# Nanobody changes against a small RNA 2'-O-methyltransferase

The target was a small RNA 2'-O-methyltransferase from an unclassified Wenzhouxiangella, possibly just one domain of the protein. Its binding site joined two stretches: one running from the end of a helix into a loop, and a separate loop carrying aspartates and a phenylalanine. The binder was a 113-residue nanobody.

Target sequence: MMEGLSVLHEARLDQALHRVRASGARRVVDLGCGAGLLLHRLANEEQLEQVVGLESCPHTLAQARQLVAGHSRPPFPQLQLINGSYTESQPSLDDFDAAAMVETIEHINPGKLSAMERVVFEEMRPRVVYVTTPNSEYNCLYGLRPGEFRESDHKFEWDRARFGQWAQGVAQRNSYRVALEGIGEEDPDFGPPTQAACFSRID

Starting nanobody: DVQLQASGGGSVQAGGSLRLSCVASQNVDDMVLTGWYRQVPGSQRERVALIHNGKPEYAGSVEGRFTISRDNAKNSIYLQMNNLKPEDSAVYYCRAVKGGSYWGQGTQVTVSS

The predicted pose of the binder on its target:
């Protein structure tokens, strides 16, 4: 699957950055930061005070450290990379304005989704949480067969109804508002290739 | 790539019938979706009738009047349109999905009062 620096992935990173900027956030966490592509963009945002990347895979995090080397100095934000999981409590991350979760939730064991919800939306509780994930309805346009995922390490991919149900449930349980949007060229029957939820804390 | 060629449009009076045909360059029996869409100038293209994973589906505005079918031996998708109304006037496009999305060039349907 062509998900690396593809046009679609650049659109996902651009939209996540746009939502961070629009939120007025100064302290931002990139949950599941991967090899650091969003981190690199955030690290160049001089209006930000602090940027943290959280990644559970040590090898992948090492790639992120290499990509963002040299950015942690004025006028750039303070930059920290942490080896860890957002399905486990992260007490050091409880004072952030925005969290981005770009193309990451599909890697969680479904049995850990409740723990992720507690950690991100109850414990960390940023003003804004931006989530992107594949829209499984679009997979046939990539030639994938029923039941196949875009990447071999995805644990699930949801259609729009299922993602919407999840997002509305999370928002209602945790006192957030949520708005859903698509990323990438929309298909009249299958929707966008990527679906996203922008959560805004009510209080 | 899949090439699609639509035909069968024309002018009819309200209450009339037309049959649209769409010939594909490949077999249509293993396509995820085959169907017909329509568009009037200045509007978005809208779904009319489709076969999705072998199951026919229809827009509410055409249900009971239009029938989608296909002939796998001829690599063809058909739209039988009965009891036509002026609001059915549009350019009709056929579509096929197989590892990508492919569209025909369109065929004009005009229904006069």
């Amino acid at each position: 699957m062509m998900e690396g620096l593809s046009v679609l992935h650049e659109a996902r990173l651009d939209q996540a950055l746009h939502r961070v900027r629009a939120s007025g956030a100064r302290r931002v966490v990139d949950l599941g930061c991967g090899a650091g592509l969003l981190l690199h963009r955030l690290a160049n945002e001089e209006q930000l005070e602090q940027v943290v990347g959280l990644e559970s895979c040590p090898h992948t995090l090492a790639q992120a450290r290499q990509l963002v080397a040299g950015h942690s100095r004025p006028p750039f934000p303070q930059l920290q990379l942490i080896n860890g999981s957002y399905t486990e409590s992260q007490p050091s991350l409880d004072d952030f304005d925005a969290a981005a979760m770009v193309e990451t939730i599909e890697h969680i064991n479904p049995g850990k989704l409740s723990a992720m919800e507690r950690v991100v939306f109850e414990e960390m509780r940023p003003r804004v949480v931006y989530v992107t994930t594949p829209n499984s309805e679009y997979n046939c346009l990539y030639g994938l067969r029923p039941g196949e995922f875009r990447e071999s390490d995805h644990k699930f991919e949801w259609d729009r109804a299922r993602f919407g149900q999840w997002a509305q449930g999370v928002a209602q349980r945790n006192s957030y508002r949520v708005a859903l949007e698509g990323i990438g060229e929309e298909d009249p029957d299958f929707g966008p290739p990527t679906q996203a939820a922008c959560f805004s804390r009510i209080d | 790539d899949v090439q699609l060629q639509a035909s069968g449009g024309g002018s009819v009076q309200a209450g009339g019938s037309l049959r649209l045909s769409c010939v594909a360059s490949q077999n249509v029996d293993d396509m995820v979706l085959t169907g017909w869409y329509r568009q009037v100038p200045g509007s978005q293209r809208e779904r009319v009738a489709l076969i999705h994973n072998g199951k026919p589906e229809y827009a509410g505005s055409v249900e009971g009047r239009f029938t989608i079918s296909r002939d796998n031996a001829k690599n063809s998708i058909y739209l039988q349109m009965n009891n036509l109304k002026p609001e059915d006037s549009a350019v009709y496009y056929c579509r096929a999905v197989k590892g990508g999305s492919y569209w025909g060039q369109g065929t004009q349907v005009t229904v006069s009062s």

Numbering runs sequentially along each chain and follows no antibody scheme. All structures and effects here came from computational predictions, and none was measured.

On the target, the first stretch comprised helical C140, L141 and Y142, followed by G143, L144, R145 and P146. The second comprised D187, P188, D189 and F190.

In the starting nanobody, CDR1 residue V32 rested against target C140, and L33 against D189 and F190. Framework Y37 lay against D189 and hydrogen-bonded to it. From CDR3, R95 formed salt bridges with D187 and D189, while V97 touched L141 and F190. Each mutant was made from, and compared with, the best design up to that point, called the baseline.

## S101L

S101L was predicted to impair binding. The CDR3 serine had only grazed target L141, and with leucine there the nanobody could not be placed with confidence. A larger side chain may have crowded the loop, but so light a contact did not explain the loss.

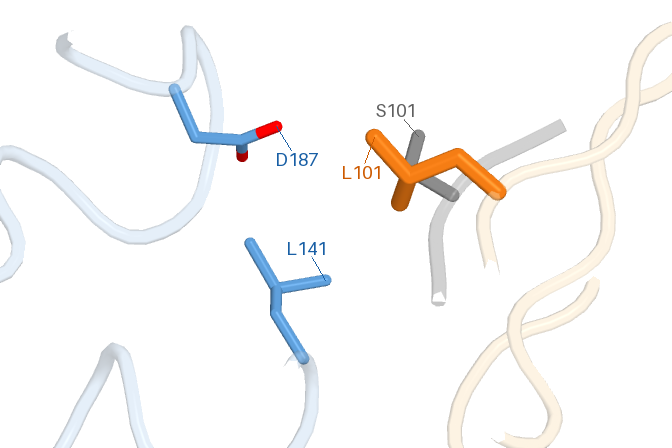
S101L is shown near target L141 and D187, with the old side chain gray, the new one orange and target residues blue. These views use one predicted model apiece and draw its polar contacts as dashes; the description keeps to bonds found in a majority of the models.

## L50H

L50H gave a predicted gain and became the baseline. Leucine at this CDR2 position had hardly reached target D189, whereas histidine hydrogen-bonded to it. A carboxylate at an interface gives up some of its surrounding water, so a donor that replaces those bonds probably suited it better than a hydrocarbon.

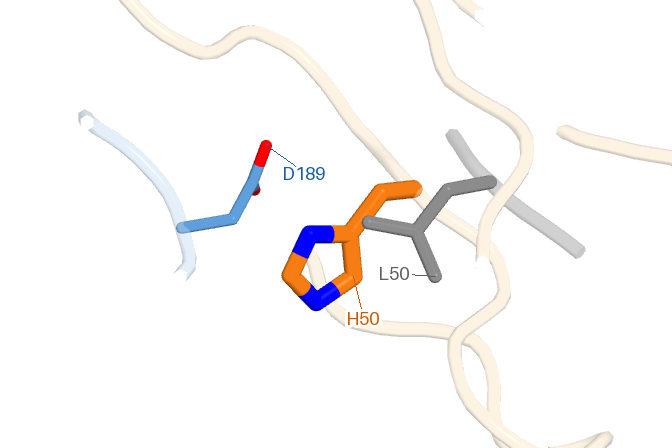
L50H is shown beside target D189.

## L33N

L33N scored below the baseline and was dropped. The CDR1 leucine had lain against target D189 and F190, and the mutant had no reliable binding mode. Asparagine is similar in size but polar, so it was probably a poor cover for the phenylalanine ring, even with an aspartate nearby.

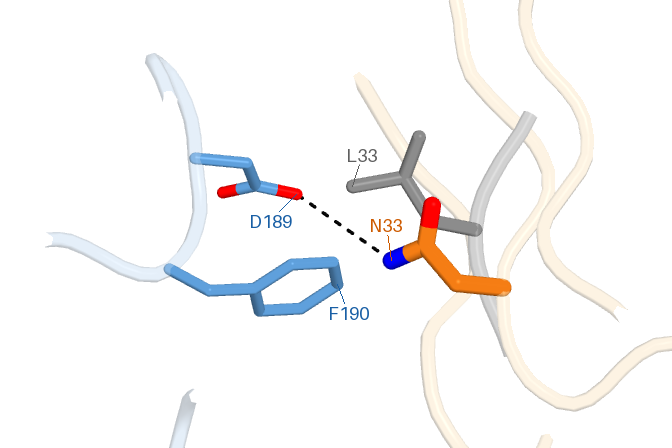
L33N is shown with target D189 and F190.

## R95Y

R95Y was predicted to be very harmful. The CDR3 arginine had bridged target D187 and D189, and with tyrosine the placement became uncertain. Tyrosine can donate a hydrogen bond, but it lacks the positive charge that presumably held this acidic pair.

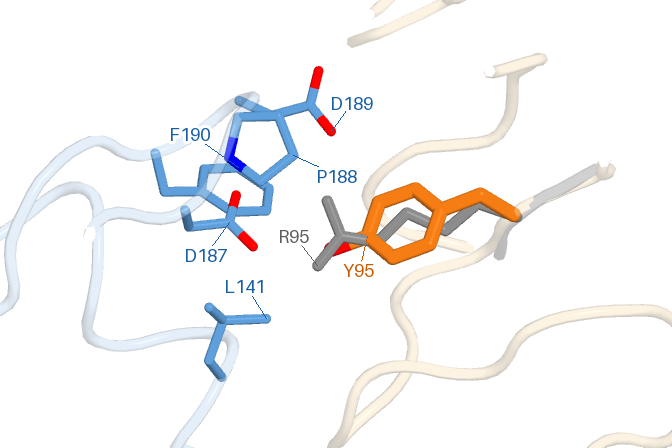
R95Y is overlaid on the earlier design's pose, with target L141 and D187 to F190.

## V32M

V32M was predicted to improve binding and was carried forward alongside H50. Valine had touched target C140, and methionine kept that contact while also reaching F190. Its longer, flexible side chain apparently spanned nonpolar surface from both stretches of the site in this background.

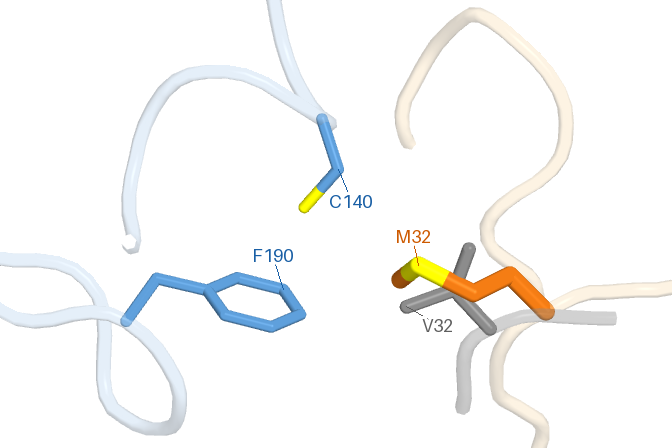
V32M is shown with target C140 and F190.

## M31F/M32L/H50L

M31F/M32L/H50L produced a predicted loss, so the baseline stood. Binder position 31 had no consistent target contact with either side chain. L32 still met C140 but no longer F190, and L50 gave up the hydrogen bond to D189. Binder Y37 also lost a contact it had been making with P188. The mutant thus removed the contacts added by both earlier gains, though the blame could not be divided.

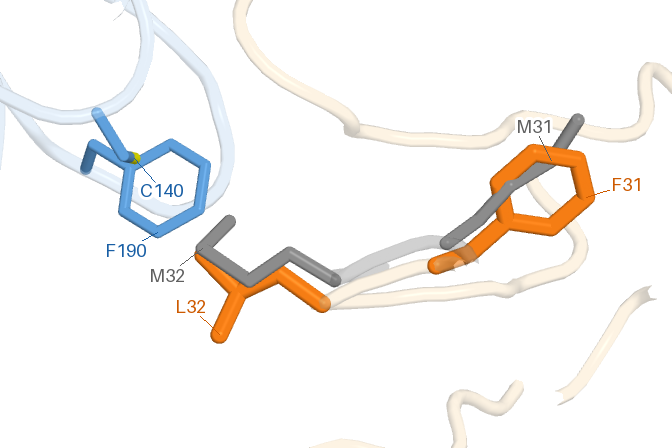
M32L and M31F are shown with target C140 and F190.

## R95Q

R95Q scored far below the baseline. The salt bridges to target D187 and D189 gave way to a complex that could not be modelled confidently. Glutamine is fairly long and can donate hydrogen bonds, so its failure suggested that polarity was not enough without arginine's charge and reach.

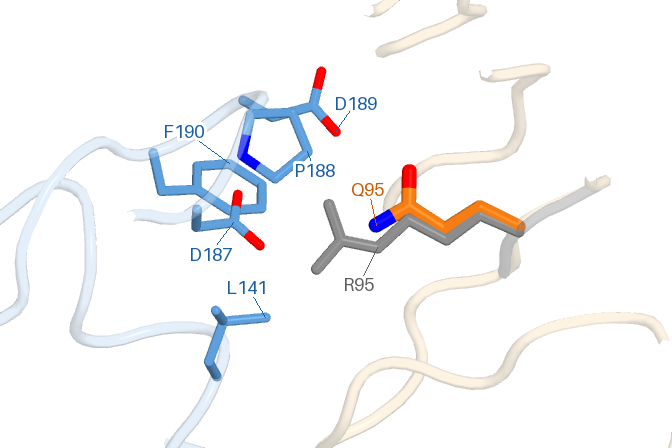
R95Q is overlaid on the earlier design's pose, with target L141 and D187 to F190.

## R95S/G99K

R95S/G99K was predicted to impair binding severely, and no dependable pose emerged. Serine was too short and uncharged to replace arginine at target D187 and D189. G99, also in CDR3, had only brushed C140 and G143. Given the other replacements of R95, its removal could have accounted for the loss, leaving the effect of lysine unknown.

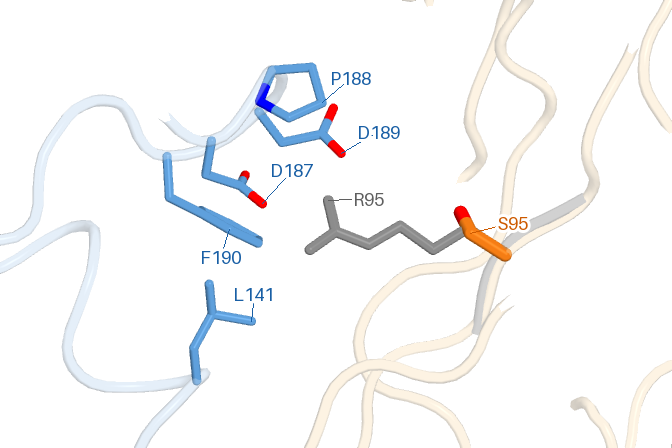
R95S is overlaid on the earlier design's pose, with target L141 and D187 to F190.

## S101L with H50 and M32 present

On this baseline, S101L gave a large predicted loss. Serine again had only marginal contact with target L141, and leucine again left the placement unresolved. The repeat suggested that a residue can matter while contributing little direct contact, perhaps through the shape of CDR3.

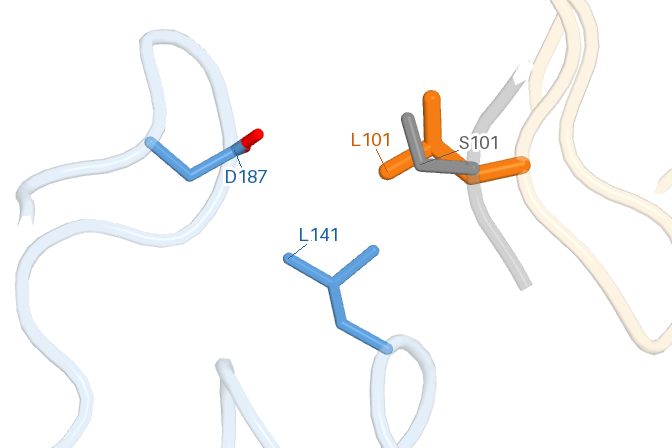
S101L is shown near target L141 and D187.

## T34L/K98F

T34L/K98F scored above the baseline, and both changes were kept. Position 34 in CDR1 made no lasting target contact before or after. In CDR3, K98 had made none either, but F98 lay along target G143, L144 and R145. An aromatic ring can settle on the backbone exposed at a glycine and against an arginine side chain, whose charge would tend to repel lysine.

The surroundings shifted too. Binder G99 gained a main-chain hydrogen bond with C140, H52 met F190, and M32 exchanged F190 for P146, while Y37 lost P188. F98 was the more obvious contributor, but this pair of changes could not exclude an indirect role for L34.

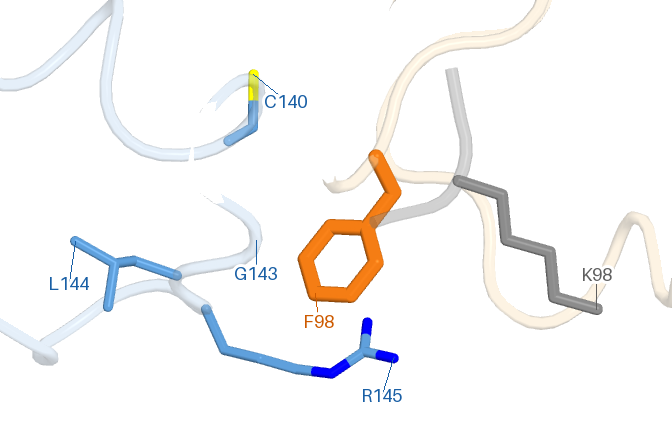
K98F is shown with target C140, G143, L144 and R145.

## H50R

H50R was predicted to be helpful and entered the baseline. By this stage the histidine only skimmed target D189, whereas arginine formed a salt bridge with it. Binder R47 gained a salt bridge to D189 as well. Arginine is longer than histidine and reliably positive, which probably made it a better partner for the acidic loop.

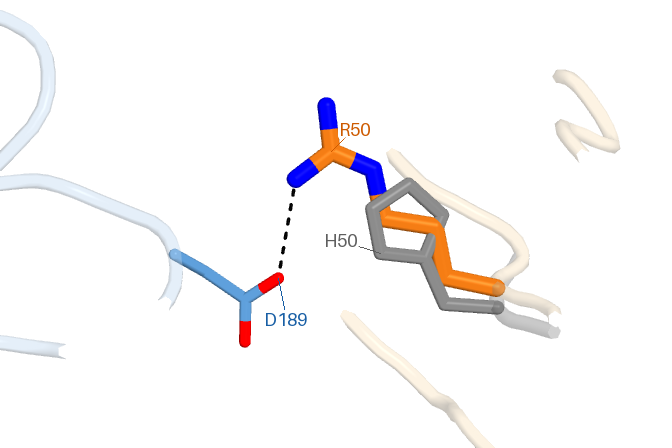
H50R is shown beside target D189.

## L33F/F98S/S101R

L33F/F98S/S101R brought a large predicted loss, with no trustworthy pose. It enlarged the residue against target D189 and F190, removed the ring along G143 to R145, and put a long, charged side chain where serine had grazed L141. Any of these could have hurt, so the result did not show whether position 33 could accept an aromatic residue on its own.

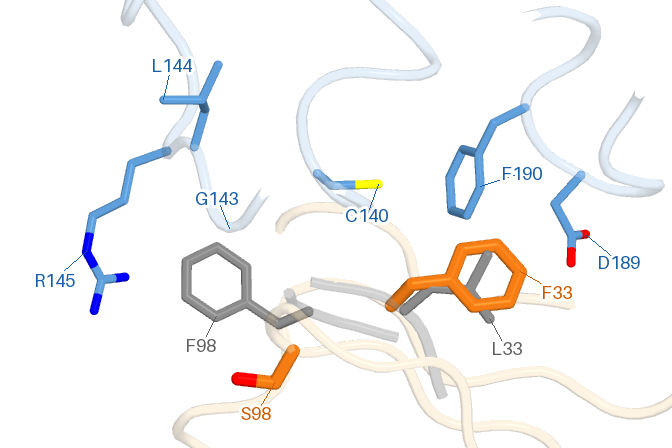
L33F and F98S are shown with target C140, G143 to R145, D189 and F190.

## R50L/F98N/G99K

R50L/F98N/G99K fell far below the baseline, and its position on the target was uncertain. The changes removed the arginine paired with D189 and the ring covering G143 to R145. They also added a side chain to the glycine whose backbone had bonded to C140. With both stretches of the site affected, no single cause could be assigned.

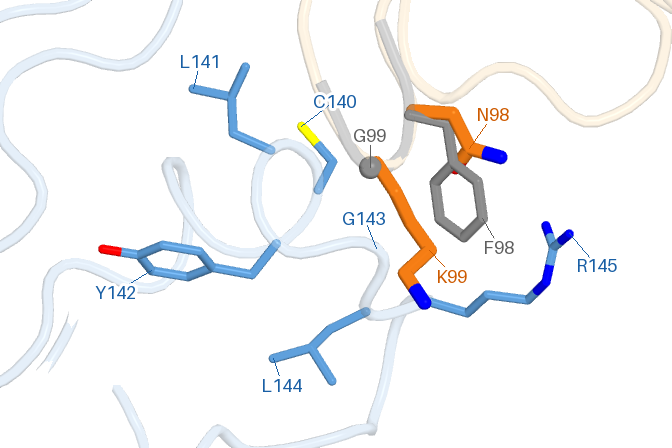
G99K and F98N are overlaid on the earlier design's pose, with target C140 to R145.

## M31F/M32V/H52L

M31F/M32V/H52L was predicted to improve binding and became the baseline. F31, like the methionine before it, had no stable target contact. V32 kept C140 but gave up P146, and L52 in CDR2 touched F190 as histidine had.

Leucine may have been a better nonpolar neighbor for that ring, but the contacts did not explain the gain and no change was isolated. The return to valine did show that methionine at 32, helpful earlier, was dispensable in this combination.

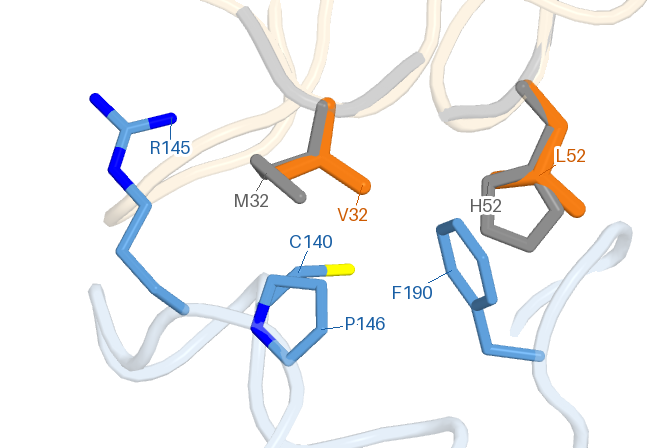
M32V and H52L are shown with target C140, R145, P146 and F190.

## F98T

F98T alone was predicted to be very harmful. Threonine kept none of the ring's steady contact with target G143, L144 and R145. Binder D30 also lost a backbone hydrogen bond to R145, and the main-chain bonds from binder G99 to C140 and from G100 to L141 disappeared. The phenylalanine therefore seemed both to cover the target loop and to hold neighboring binder backbone in position.

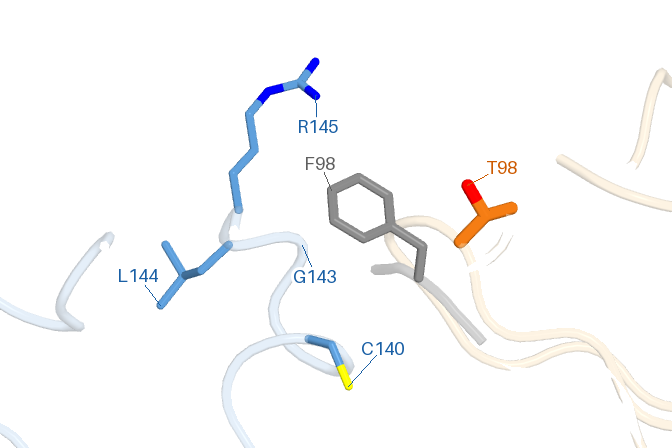
F98T is shown with target C140, G143, L144 and R145.

## F98D/G99W

F98D/G99W scored far below the baseline and yielded no convincing placement. Aspartate might have been expected to pair with target R145, but it could not supply the ring's broad surface along G143 to R145. Tryptophan added bulk where glycine's backbone had bonded to C140. Since replacing F98 alone had been so costly, the separate effect of tryptophan remained open.

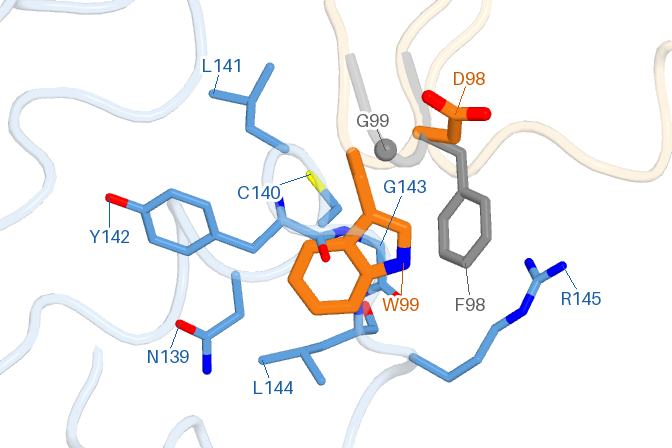
G99W and F98D are overlaid on the earlier design's pose, with target N139 to R145.

## R50L/G100S

R50L/G100S gave a large predicted loss. L50 made only faint contact with target D189 in place of the salt bridge, and binder L33 lost its contact with that aspartate too. S100 no longer held the main-chain bond that glycine had made with L141. Serine may have restricted the CDR3 backbone, but the simultaneous loss of arginine obscured its share.

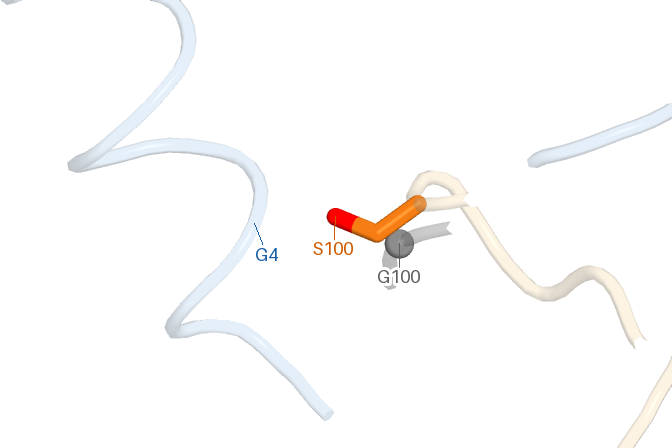
G100S is shown with target G4, with the old binder overlaid on the new pose.

## R50L

R50L by itself was predicted to impair binding sharply. The salt bridge to target D189 again dwindled to a glancing contact. This change was enough for a large loss, so the preceding mutant had not established that G100S was harmful. It also fitted the order seen at position 50: nonpolar leucine, then hydrogen-bonding histidine, then charged arginine as the most favored.

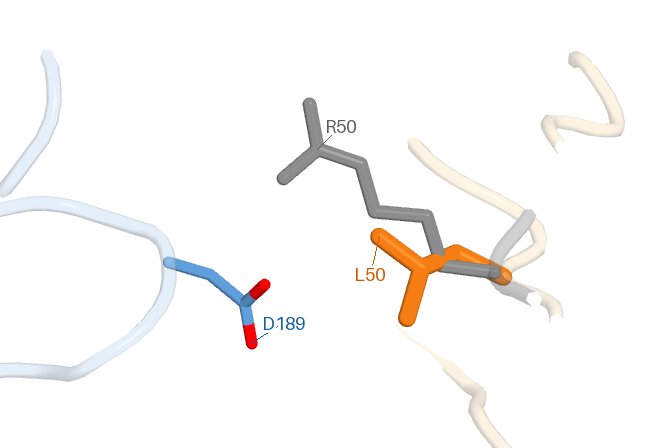
R50L is shown beside target D189.

## What the target wanted from a binder

The best design was the baseline reached with M31F/M32V/H52L. Relative to the start it carried M31F/T34L/L50R/H52L/K98F, with valine restored at 32. It scored far above the starting nanobody, and its interface was predicted with confidence.

Final nanobody: DVQLQASGGGSVQAGGSLRLSCVASQNVDDFVLLGWYRQVPGSQRERVARILNGKPEYAGSVEGRFTISRDNAKNSIYLQMNNLKPEDSAVYYCRAVFGGSYWGQGTQVTVSS

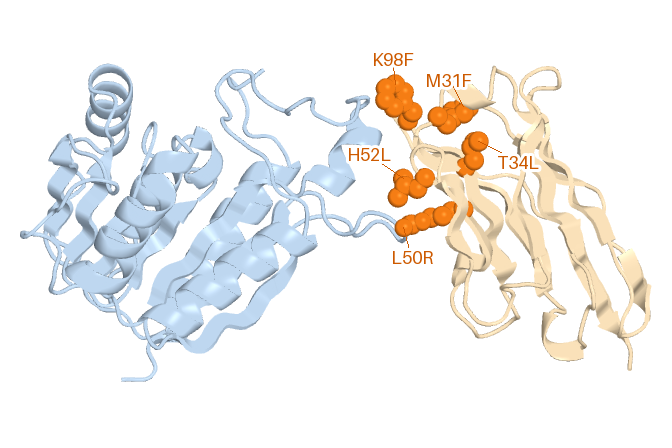
The final complex is shown with the target pale blue, the binder pale orange and side chains that differ from the start as orange spheres.

At the target's acidic loop, the predictions favored arginine at binder position 95, pairing with D187 and D189, and at 50, pairing with D189 alongside the hydrogen bond from Y37. Around target C140, L141 and F190, they favored nonpolar side chains: V32, L33, L52 and V97 in the final design. Of these, position 32 had accommodated either valine or methionine, L52 was never tested alone, and V97 was never varied.

Along target G143 to R145, the predictions favored an aromatic ring at binder position 98, accompanied by backbone hydrogen bonds from D30 to R145, G99 to C140 and G100 to L141. Keeping both glycines was the cautious choice, although neither was changed alone. F31 and L34 were carried along without evidence of individual benefit.

The predictions argued against neutral replacements for R95, leucine at 50, a small polar residue at 98, asparagine at 33 and leucine at 101. Overall, they favored positive charge facing the aspartates, nonpolar cover around F190, and a CDR3 lying close enough to the target to bond backbone to backbone.